Student: The target is an RCK N-terminal domain-containing protein from Chloroflexota, possibly just one domain of it: MRVWVIGADQRGSEVLRQLKKNENIDVFVTDSKERPRAVSDGVINKVDQVEVVTPVNVNTLARRIRPDLIIIDPAADQRNLGRVTGGPTFAASLTTEIANASEYPCVVL

The starting nanobody, numbered sequentially along its chain, is: QVQLVESGGGLVQAGGSLRLSCAASGFTESILFEAWYRQAPGKEREWVAAITLLLEEKKYADSVKGRFTISRDNAKNTVYLQMNSLKPEDTAVYYCYVFALSFYWGQGTQVTVSA

The two are predicted to dock like this:
């Protein structure tokens, strides 16, 4: 089973710790930062790809990754240039837009 | 202890219908996502249908759109897959998957569709 984790901050790191316990789960991790919390805390050695995921590019990326499930950390919406100017409420709205645009099953944490 | 119990599989002729059930119990975290996946002999496991609990959104694989319906009974904490117009290509073991901070899945239920 292949799982694409978008965002490896607080909630993403918690999920990654649990997913590592299951050898039958292949995890692909993206984050907008090279060293998100999951990397700095040693949960994973590195992200598989440094990427800003948006409603516009999520399906193009997913067609390459071929995930069975997409898991979105609410903090994944750390888009540059002030895209996360509205704080947590704005971030939640944007991750919902990514999930709604996805052709693949999505869960927002 | 987390437990998922799948039922409702069986042998059916093409064009027939089956309803799969997955009863969930023992979860201490909120369930965020429930899904059905299937695996046919010699093939990789593929998703079939999914429902998110927060947004109540339903999604289907292209191969089952219009034929399968996912639904949930919140009182029984049970998710269903209504499978109509079944085809031999739908023959597989069907697995219930639940996400609540981690993944959980049951033993699977066999669905066999004869020509």
């Amino acid at each position: 089973m292949r799982v694409w984790v978008i965002g490896a901050d607080q909630r993403g790191s918690e999920v990654l710790r649990q997913l590592k316990k299951n050898e039958n789960i292949d995890v692909f991790v993206t984050d907008s930062k090279e060293r998100p919390r999951a990397v700095s805390d040693g949960v994973i050695n590195k992200v598989d790809q440094v990427e800003v995921v948006t409603p516009v590019n999520v399906n193009t990326l997913a067609r390459r990754i071929r995930p069975d499930l997409i898991i979105i950390d609410p903090a994944a919406d750390q888009r540059n240039l002030g895209r996360v100017t509205g704080g947590p409420t704005f971030a939640a709205s944007l991750t919902t837009e990514i999930a709604n645009a996805s052709e693949y099953p999505c869960v927002v944490l | 202890q987390v437990q998922l119990v799948e039922s409702g599989g069986g042998l059916v002729q093409a064009g027939g219908s089956l309803r799969l059930s997955c009863a969930a119990s023992g979860f201490t975290e909120s369930i965020l996502f429930e899904a059905w996946y299937r695996q046919a002999p010699g093939k990789e496991r593929e998703w079939v249908a999914a429902i998110t609990l927060l947004l109540e959104e339903k999604k289907y694989a292209d191969s089952v759109k219009g034929r399968f319906t996912i639904s949930r009974d919140n009182a029984k904490n049970t998710v269903y897959l209504q499978m109509n117009s079944l085809k031999p290509e739908d023959t597989a073991v069907y697995y219930c998957y639940v996400f609540a901070l981690s993944f959980y899945w049951g033993q699977g239920t066999q669905v066999t569709v004869s020509a």

What is the site like?

Tutor: Every structure and outcome here is computed, and none comes from a binding experiment. The site is largely hydrophobic. The binder's CDR3 covers the target's strand residues Met1, Val3, Ile25, Leu69 and Ile71, plus helical Val15 and Leu19. CDR1 rests on target Leu69, Pro105 and Val107. Binder Tyr37 and Lys59 hydrogen-bond to the target's backbone.

Student: What comes of mutating the binder's Leu55 to Met, Tyr97 to Lys and Phe99 to Trp?

Tutor: The combination is predicted to impair binding, and no reliable pose emerges. In the starting design, Leu55 in CDR2 grazes target Thr96. In CDR3, Tyr97 lies against target Met1, and Phe99 against target Val15 and Ile71. Added charge or bulk may suit those nonpolar partners poorly.

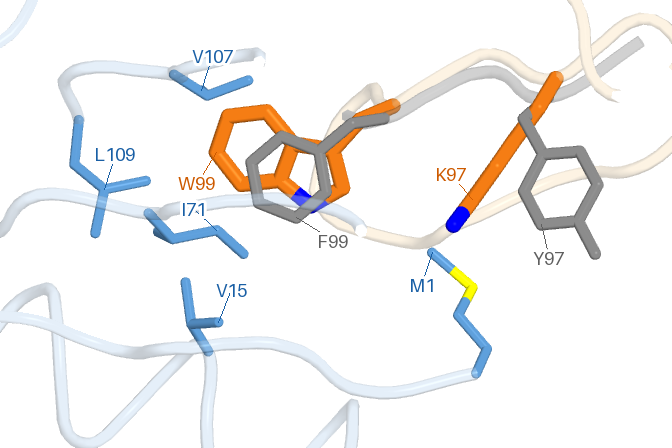
Phe99 to Trp and Tyr97 to Lys near target Met1, Val15 and Ile71, with old side chains gray, new ones orange and target residues blue. Each close-up shows one of several predicted models, with close polar atoms joined by dashes; the text counts only contacts that most of the models share.

Student: And Thr52 to Ser, in CDR2?

Tutor: It is computed to be unfavorable. Thr52 only brushes target Cys106, which hardly explains why removing a methyl group leaves the placement uncertain.

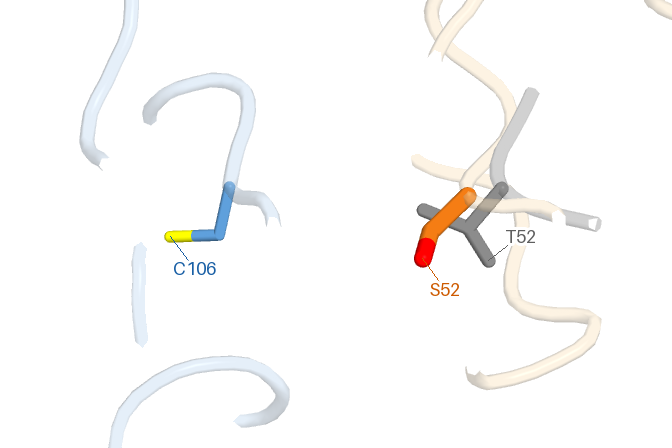
Thr52 to Ser beside target Cys106.

Student: What about Ser30 to Pro, in CDR1?

Tutor: That is predicted to be neutral. Neither residue keeps steady contact with the target, so the starting design remains the current lead.

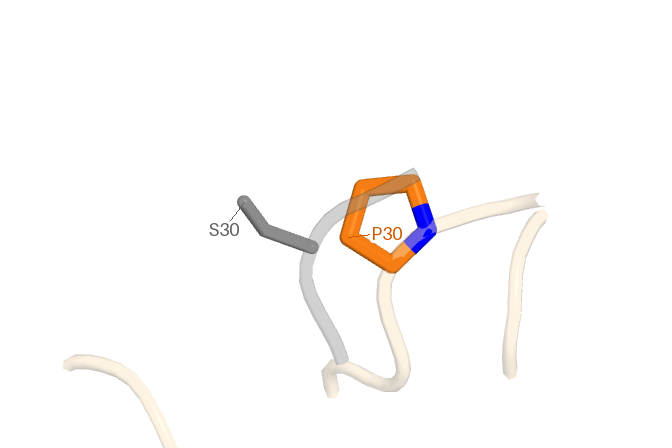
Ser30 to Pro, with no target residue close enough to draw.

Student: How does Tyr97 to His fare?

Tutor: The variant is less likely to bind, by the model, and has no dependable pose. A smaller, more polar ring may cover target Met1 less well.

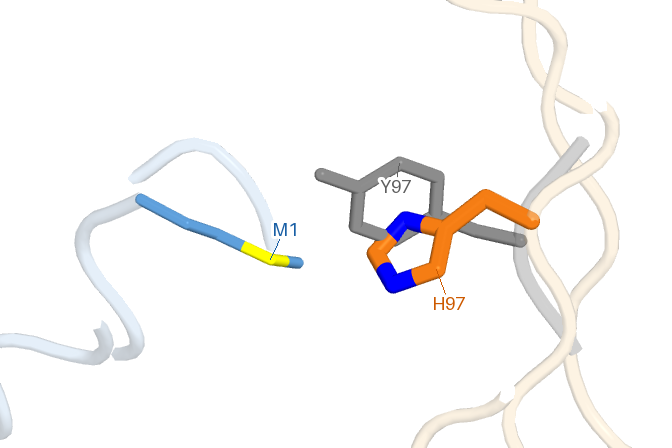
Tyr97 to His beside target Met1.

Student: And Phe99 to Trp alone?

Tutor: It is predicted to be deleterious, with the pose again unresolved. The larger indole may not fit where phenylalanine meets target Val15 and Ile71.

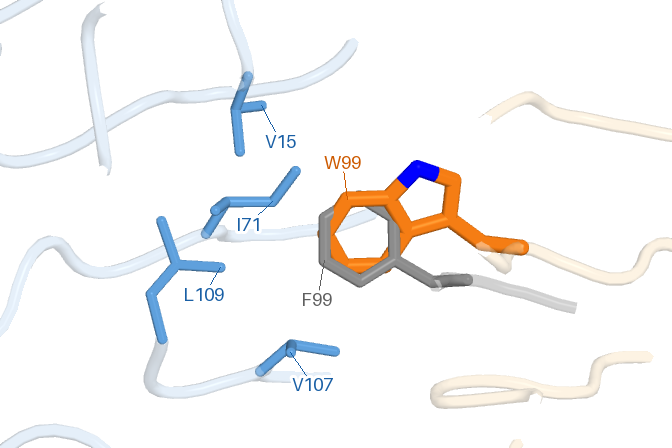
Phe99 to Trp among target Val15, Ile71, Val107 and Leu109.

Student: What does Thr52 to Ile do?

Tutor: It is predicted to impair binding, and the model cannot place the binder with confidence. Isoleucine removes a hydroxyl and adds bulk near target Cys106, but the faint original contact establishes no cause.

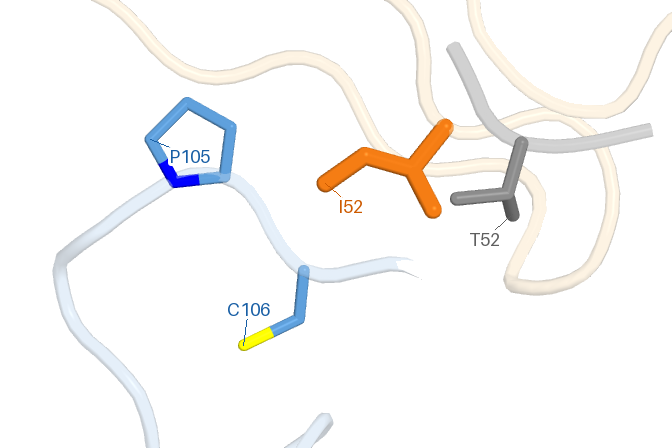
Thr52 to Ile near target Pro105 and Cys106.

Student: Suppose a round combines Glu57 to Ala, Tyr97 to Lys and Phe99 to Val?

Tutor: That set is computed to be unfavorable and yields no trustworthy pose. Glu57, in CDR2, barely reaches target Asn100. Removing the rings that cover target Met1, Val15 and Ile71 seems the likelier problem, though the effects cannot be separated.

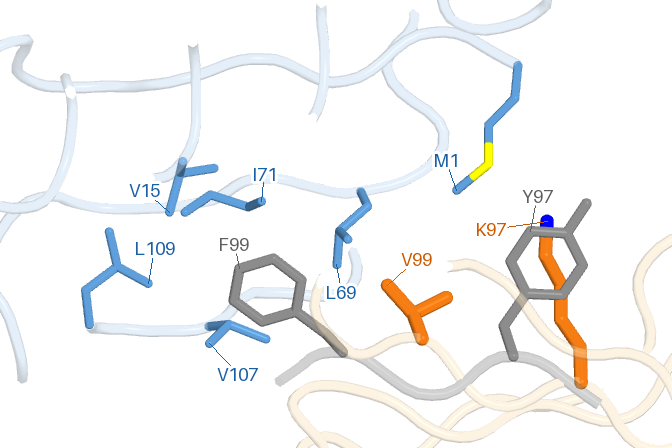
Phe99 to Val and Tyr97 to Lys near target Met1, Val15 and Ile71.

Student: What about Phe99 to Leu, Ser102 to Met and Phe103 to Ile, all in CDR3?

Tutor: This design is less likely to bind, by the model, and its position is uncertain. Binder Ser102 has no steady partner, whereas Phe103 spans target Met1, Val3, Leu19, Ile25 and Leu69. The replacements are all hydrophobic, so that property alone seems insufficient.

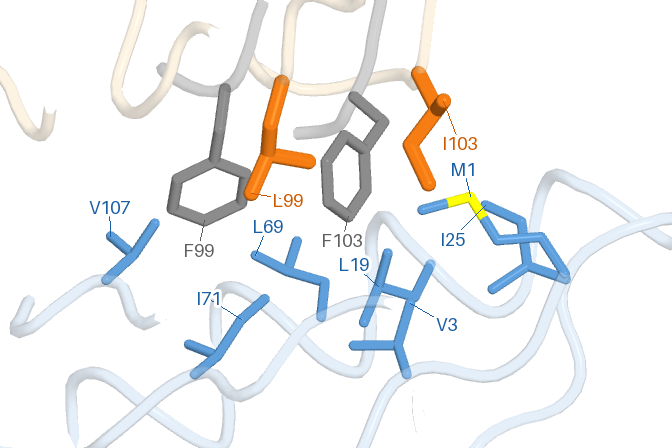
Phe103 to Ile and Phe99 to Leu near target Met1, Val3, Leu69 and Ile71.

Student: And Phe33 to Tyr, Lys59 to Asp and Phe103 to Tyr?

Tutor: Together they are predicted to be deleterious, with no convincing pose. Phe33 sits on target Leu69, Pro105 and Val107, and Lys59 bonds to the backbone of target Ala99 and Ser102. Aspartate cannot donate those bonds, and both tyrosines bring hydroxyls to nonpolar surfaces. Any of these could contribute.

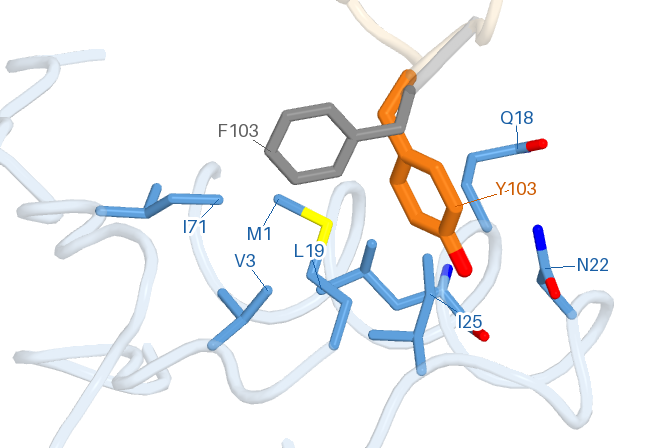
Phe103 to Tyr, laid onto the earlier design's pose, near target Met1, Val3, Leu19 and Ile25.

Student: How about Phe99 to His?

Tutor: It is computed to be unfavorable, again without a settled pose. A polar imidazole is probably a poor partner for target Val15 and Ile71.

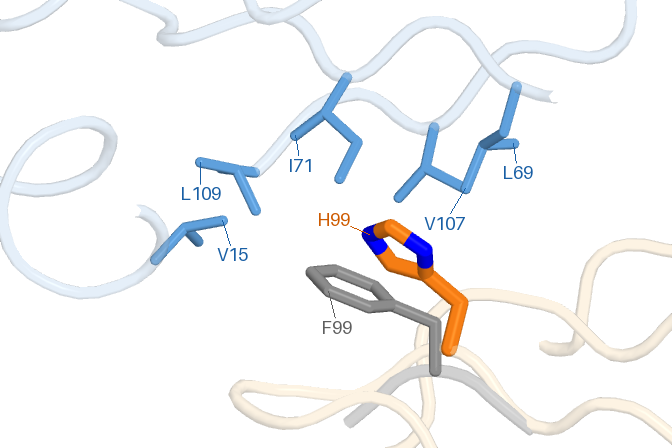
Phe99 to His, laid onto the earlier design's pose, near target Val15 and Ile71.

Student: What happens with Leu54 to Ser, in CDR2?

Tutor: It is predicted to improve binding and becomes the current lead. Leu54 has no steady contact, while serine lightly touches target Val108. Binder Thr52 gains a hydrogen bond to the backbone of target Cys106, and binder Leu101 gains contact with target Glu14. A smaller residue may let CDR2 settle against that strand.

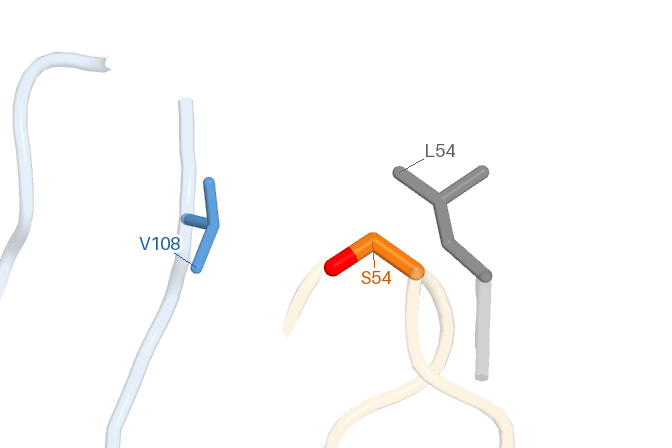
Leu54 to Ser beside target Val108.

Student: And Phe99 to Trp on this background?

Tutor: It is predicted to impair binding. Phenylalanine here reaches target Val15, Ile71, Val107 and Leu109, but tryptophan keeps only Ile71 and Val107. Binder Leu101 also loses target Glu14 and Val15, suggesting that the bulk pushes CDR3 off the helix.

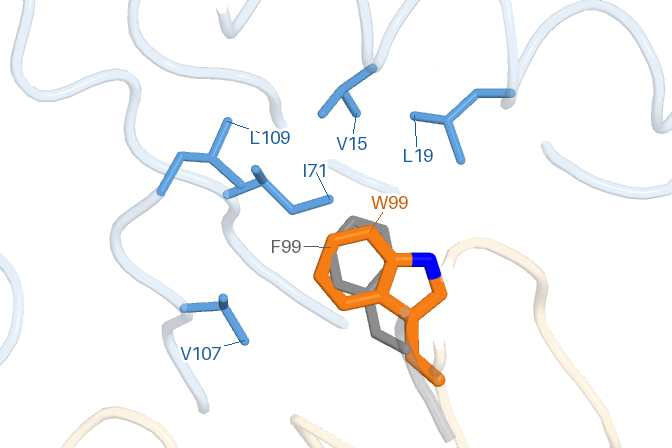
Phe99 to Trp among target Val15, Leu19, Ile71, Val107 and Leu109.

Student: What about Leu101 to Asn, in CDR3?

Tutor: That variant is far less likely to bind, by the model, and has no reliable pose. Leucine lies along target Glu14, Val15 and Gln18. Although two are polar, their carbon stems probably favor a hydrophobic partner.

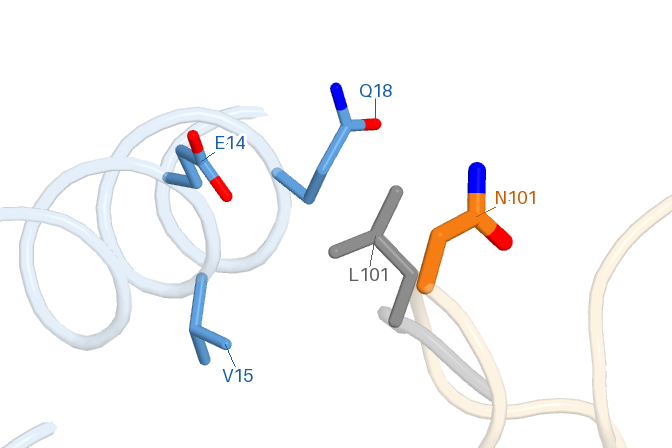
Leu101 to Asn beside target Glu14, Val15 and Gln18.

Student: How does Phe103 to Leu turn out?

Tutor: It is computed to be strongly favorable, making this the current lead. Leucine keeps target Met1 and Leu69 but gives up Val3 and Ile25. Binder Ser54 gains a hydrogen bond to the backbone of target Val108, while Lys59 loses one to that of target Tyr104. The smaller side chain may let the whole binder seat better.

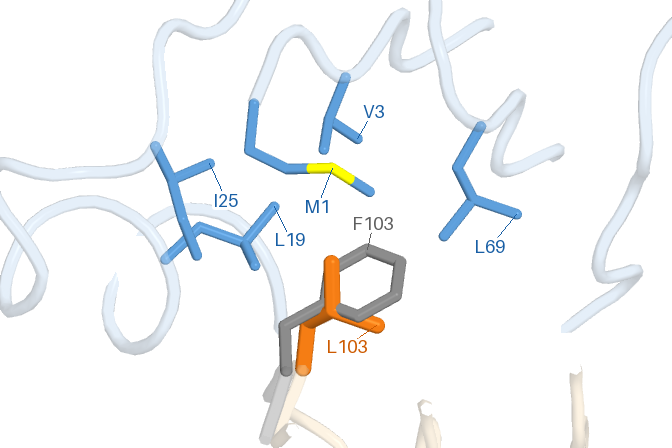
Phe103 to Leu near target Met1, Val3, Ile25 and Leu69.

Student: And Phe33 to Tyr, Leu55 to Phe and Tyr97 to Phe together?

Tutor: They are predicted to be strongly deleterious. Tyr33 adds target Cys106 to its contacts, Phe55 stays on target Val108, and Phe97 adds target Leu69 to Met1. Despite these and other gains in CDR3, binder Thr52 and Ser54 lose their bonds to the target's strand. That loss may be the cost, but no single mutation can be blamed.

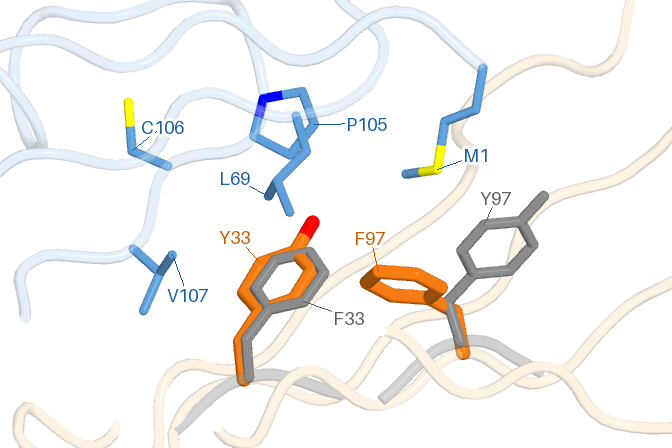
Phe33 to Tyr and Tyr97 to Phe near target Met1, Leu69, Cys106 and Val107.

Student: What of Ser30 to Pro, Thr52 to Ser and Ser102 to Asn?

Tutor: The trio is predicted to be beneficial, and all three carry forward into the current lead. Pro30 has no steady contact, and Ser52 keeps the bond to target Cys106. Where binder Ser102 only skims target Gln18 and Leu19, asparagine packs against both and bonds to the backbone of Gln18. Framework contacts shift too: binder Arg45 gains packing on target Asp68 as Tyr37 lets go. The longer amide plausibly helps, but it is not isolated, and Ser52 alone is unfavorable on the starting background.

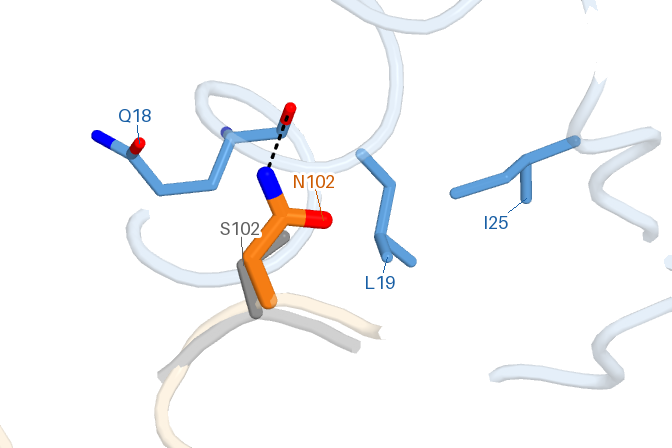
Ser102 to Asn beside target Gln18, Leu19 and Ile25.

Student: And Glu57 to Tyr?

Tutor: It is predicted to impair binding. Glutamate scarcely touches target Ala99 and Asn100, whereas tyrosine packs on Ala99 and bonds to the backbone of target Cys106. However, binder Arg45 loses target Met1 and its salt bridge to Asp68. That may outweigh the gains, even with binder Tyr37 returning to Asp68.

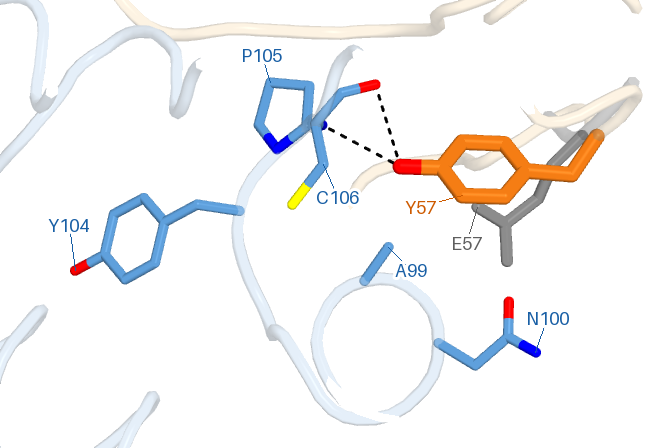
Glu57 to Tyr near target Ala99, Asn100 and Cys106.

Student: What does Leu101 to Phe do?

Tutor: It is computed to be neutral, so the current lead stands. The ring trades target Glu14, Val15 and Gln18 for Leu109, and binder Asn102 loses its bond to Gln18. New hydrophobic packing may offset those losses.

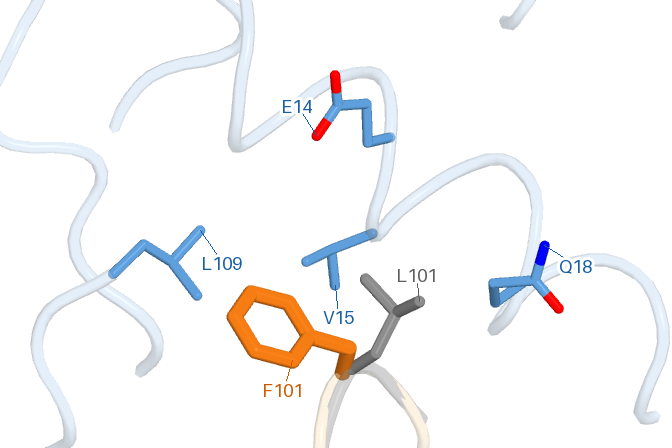
Leu101 to Phe near target Glu14, Val15, Gln18 and Leu109.

Student: And Leu101 to Ile?

Tutor: The variant is less likely to bind, by the model. Isoleucine keeps only target Glu14, and binder Glu44 loses its salt bridge to target Arg66. Branching close to the backbone may fit this helix poorly.

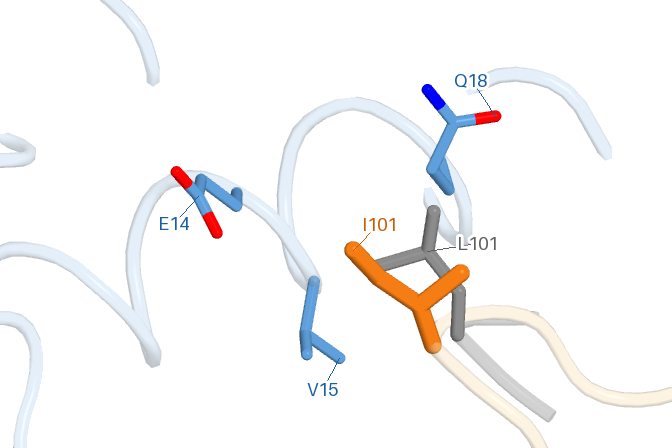
Leu101 to Ile beside target Glu14, Val15 and Gln18.

Student: Which design is best overall?

Tutor: The one carrying Ser30 to Pro, Thr52 to Ser, Leu54 to Ser, Ser102 to Asn and Phe103 to Leu. It is predicted to bind far better than the start, with a confidently modelled interface: QVQLVESGGGLVQAGGSLRLSCAASGFTEPILFEAWYRQAPGKEREWVAAISLSLEEKKYADSVKGRFTISRDNAKNTVYLQMNSLKPEDTAVYYCYVFALNLYWGQGTQVTVSA

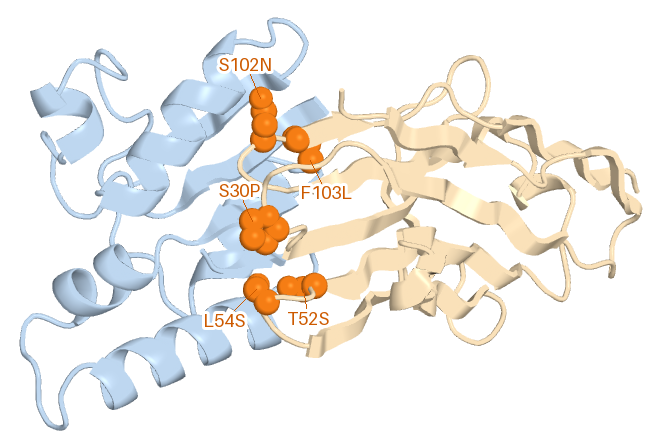
The final complex, with the target pale blue, the binder pale orange and side chains that differ from the start as orange spheres.

Student: What does this target want from a binder?

Tutor: The predictions favor well-fitted hydrophobic side chains flanked by hydrogen bonds to the target's backbone. That means binder Phe33 over target Leu69, Pro105 and Val107, Tyr97 on target Met1, and Phe99 between target Val15 and Ile71. They prefer leucine to phenylalanine at binder position 103, and accept either at 101.

Small hydroxyl-bearing residues at binder positions 52 and 54 bond to target Cys106 and Val108. Lys59 reaches the backbone of target Ala99 and Ser102, and Asn102 that of target Gln18. Framework Glu44 and Arg45 pair with target Arg66 and Asp68.

The predictions disfavor tryptophan or histidine at binder position 99, histidine at 97, asparagine or isoleucine at 101, isoleucine at 52 and tyrosine at 57. They also caution against extra local contacts that cost bonds elsewhere in the interface.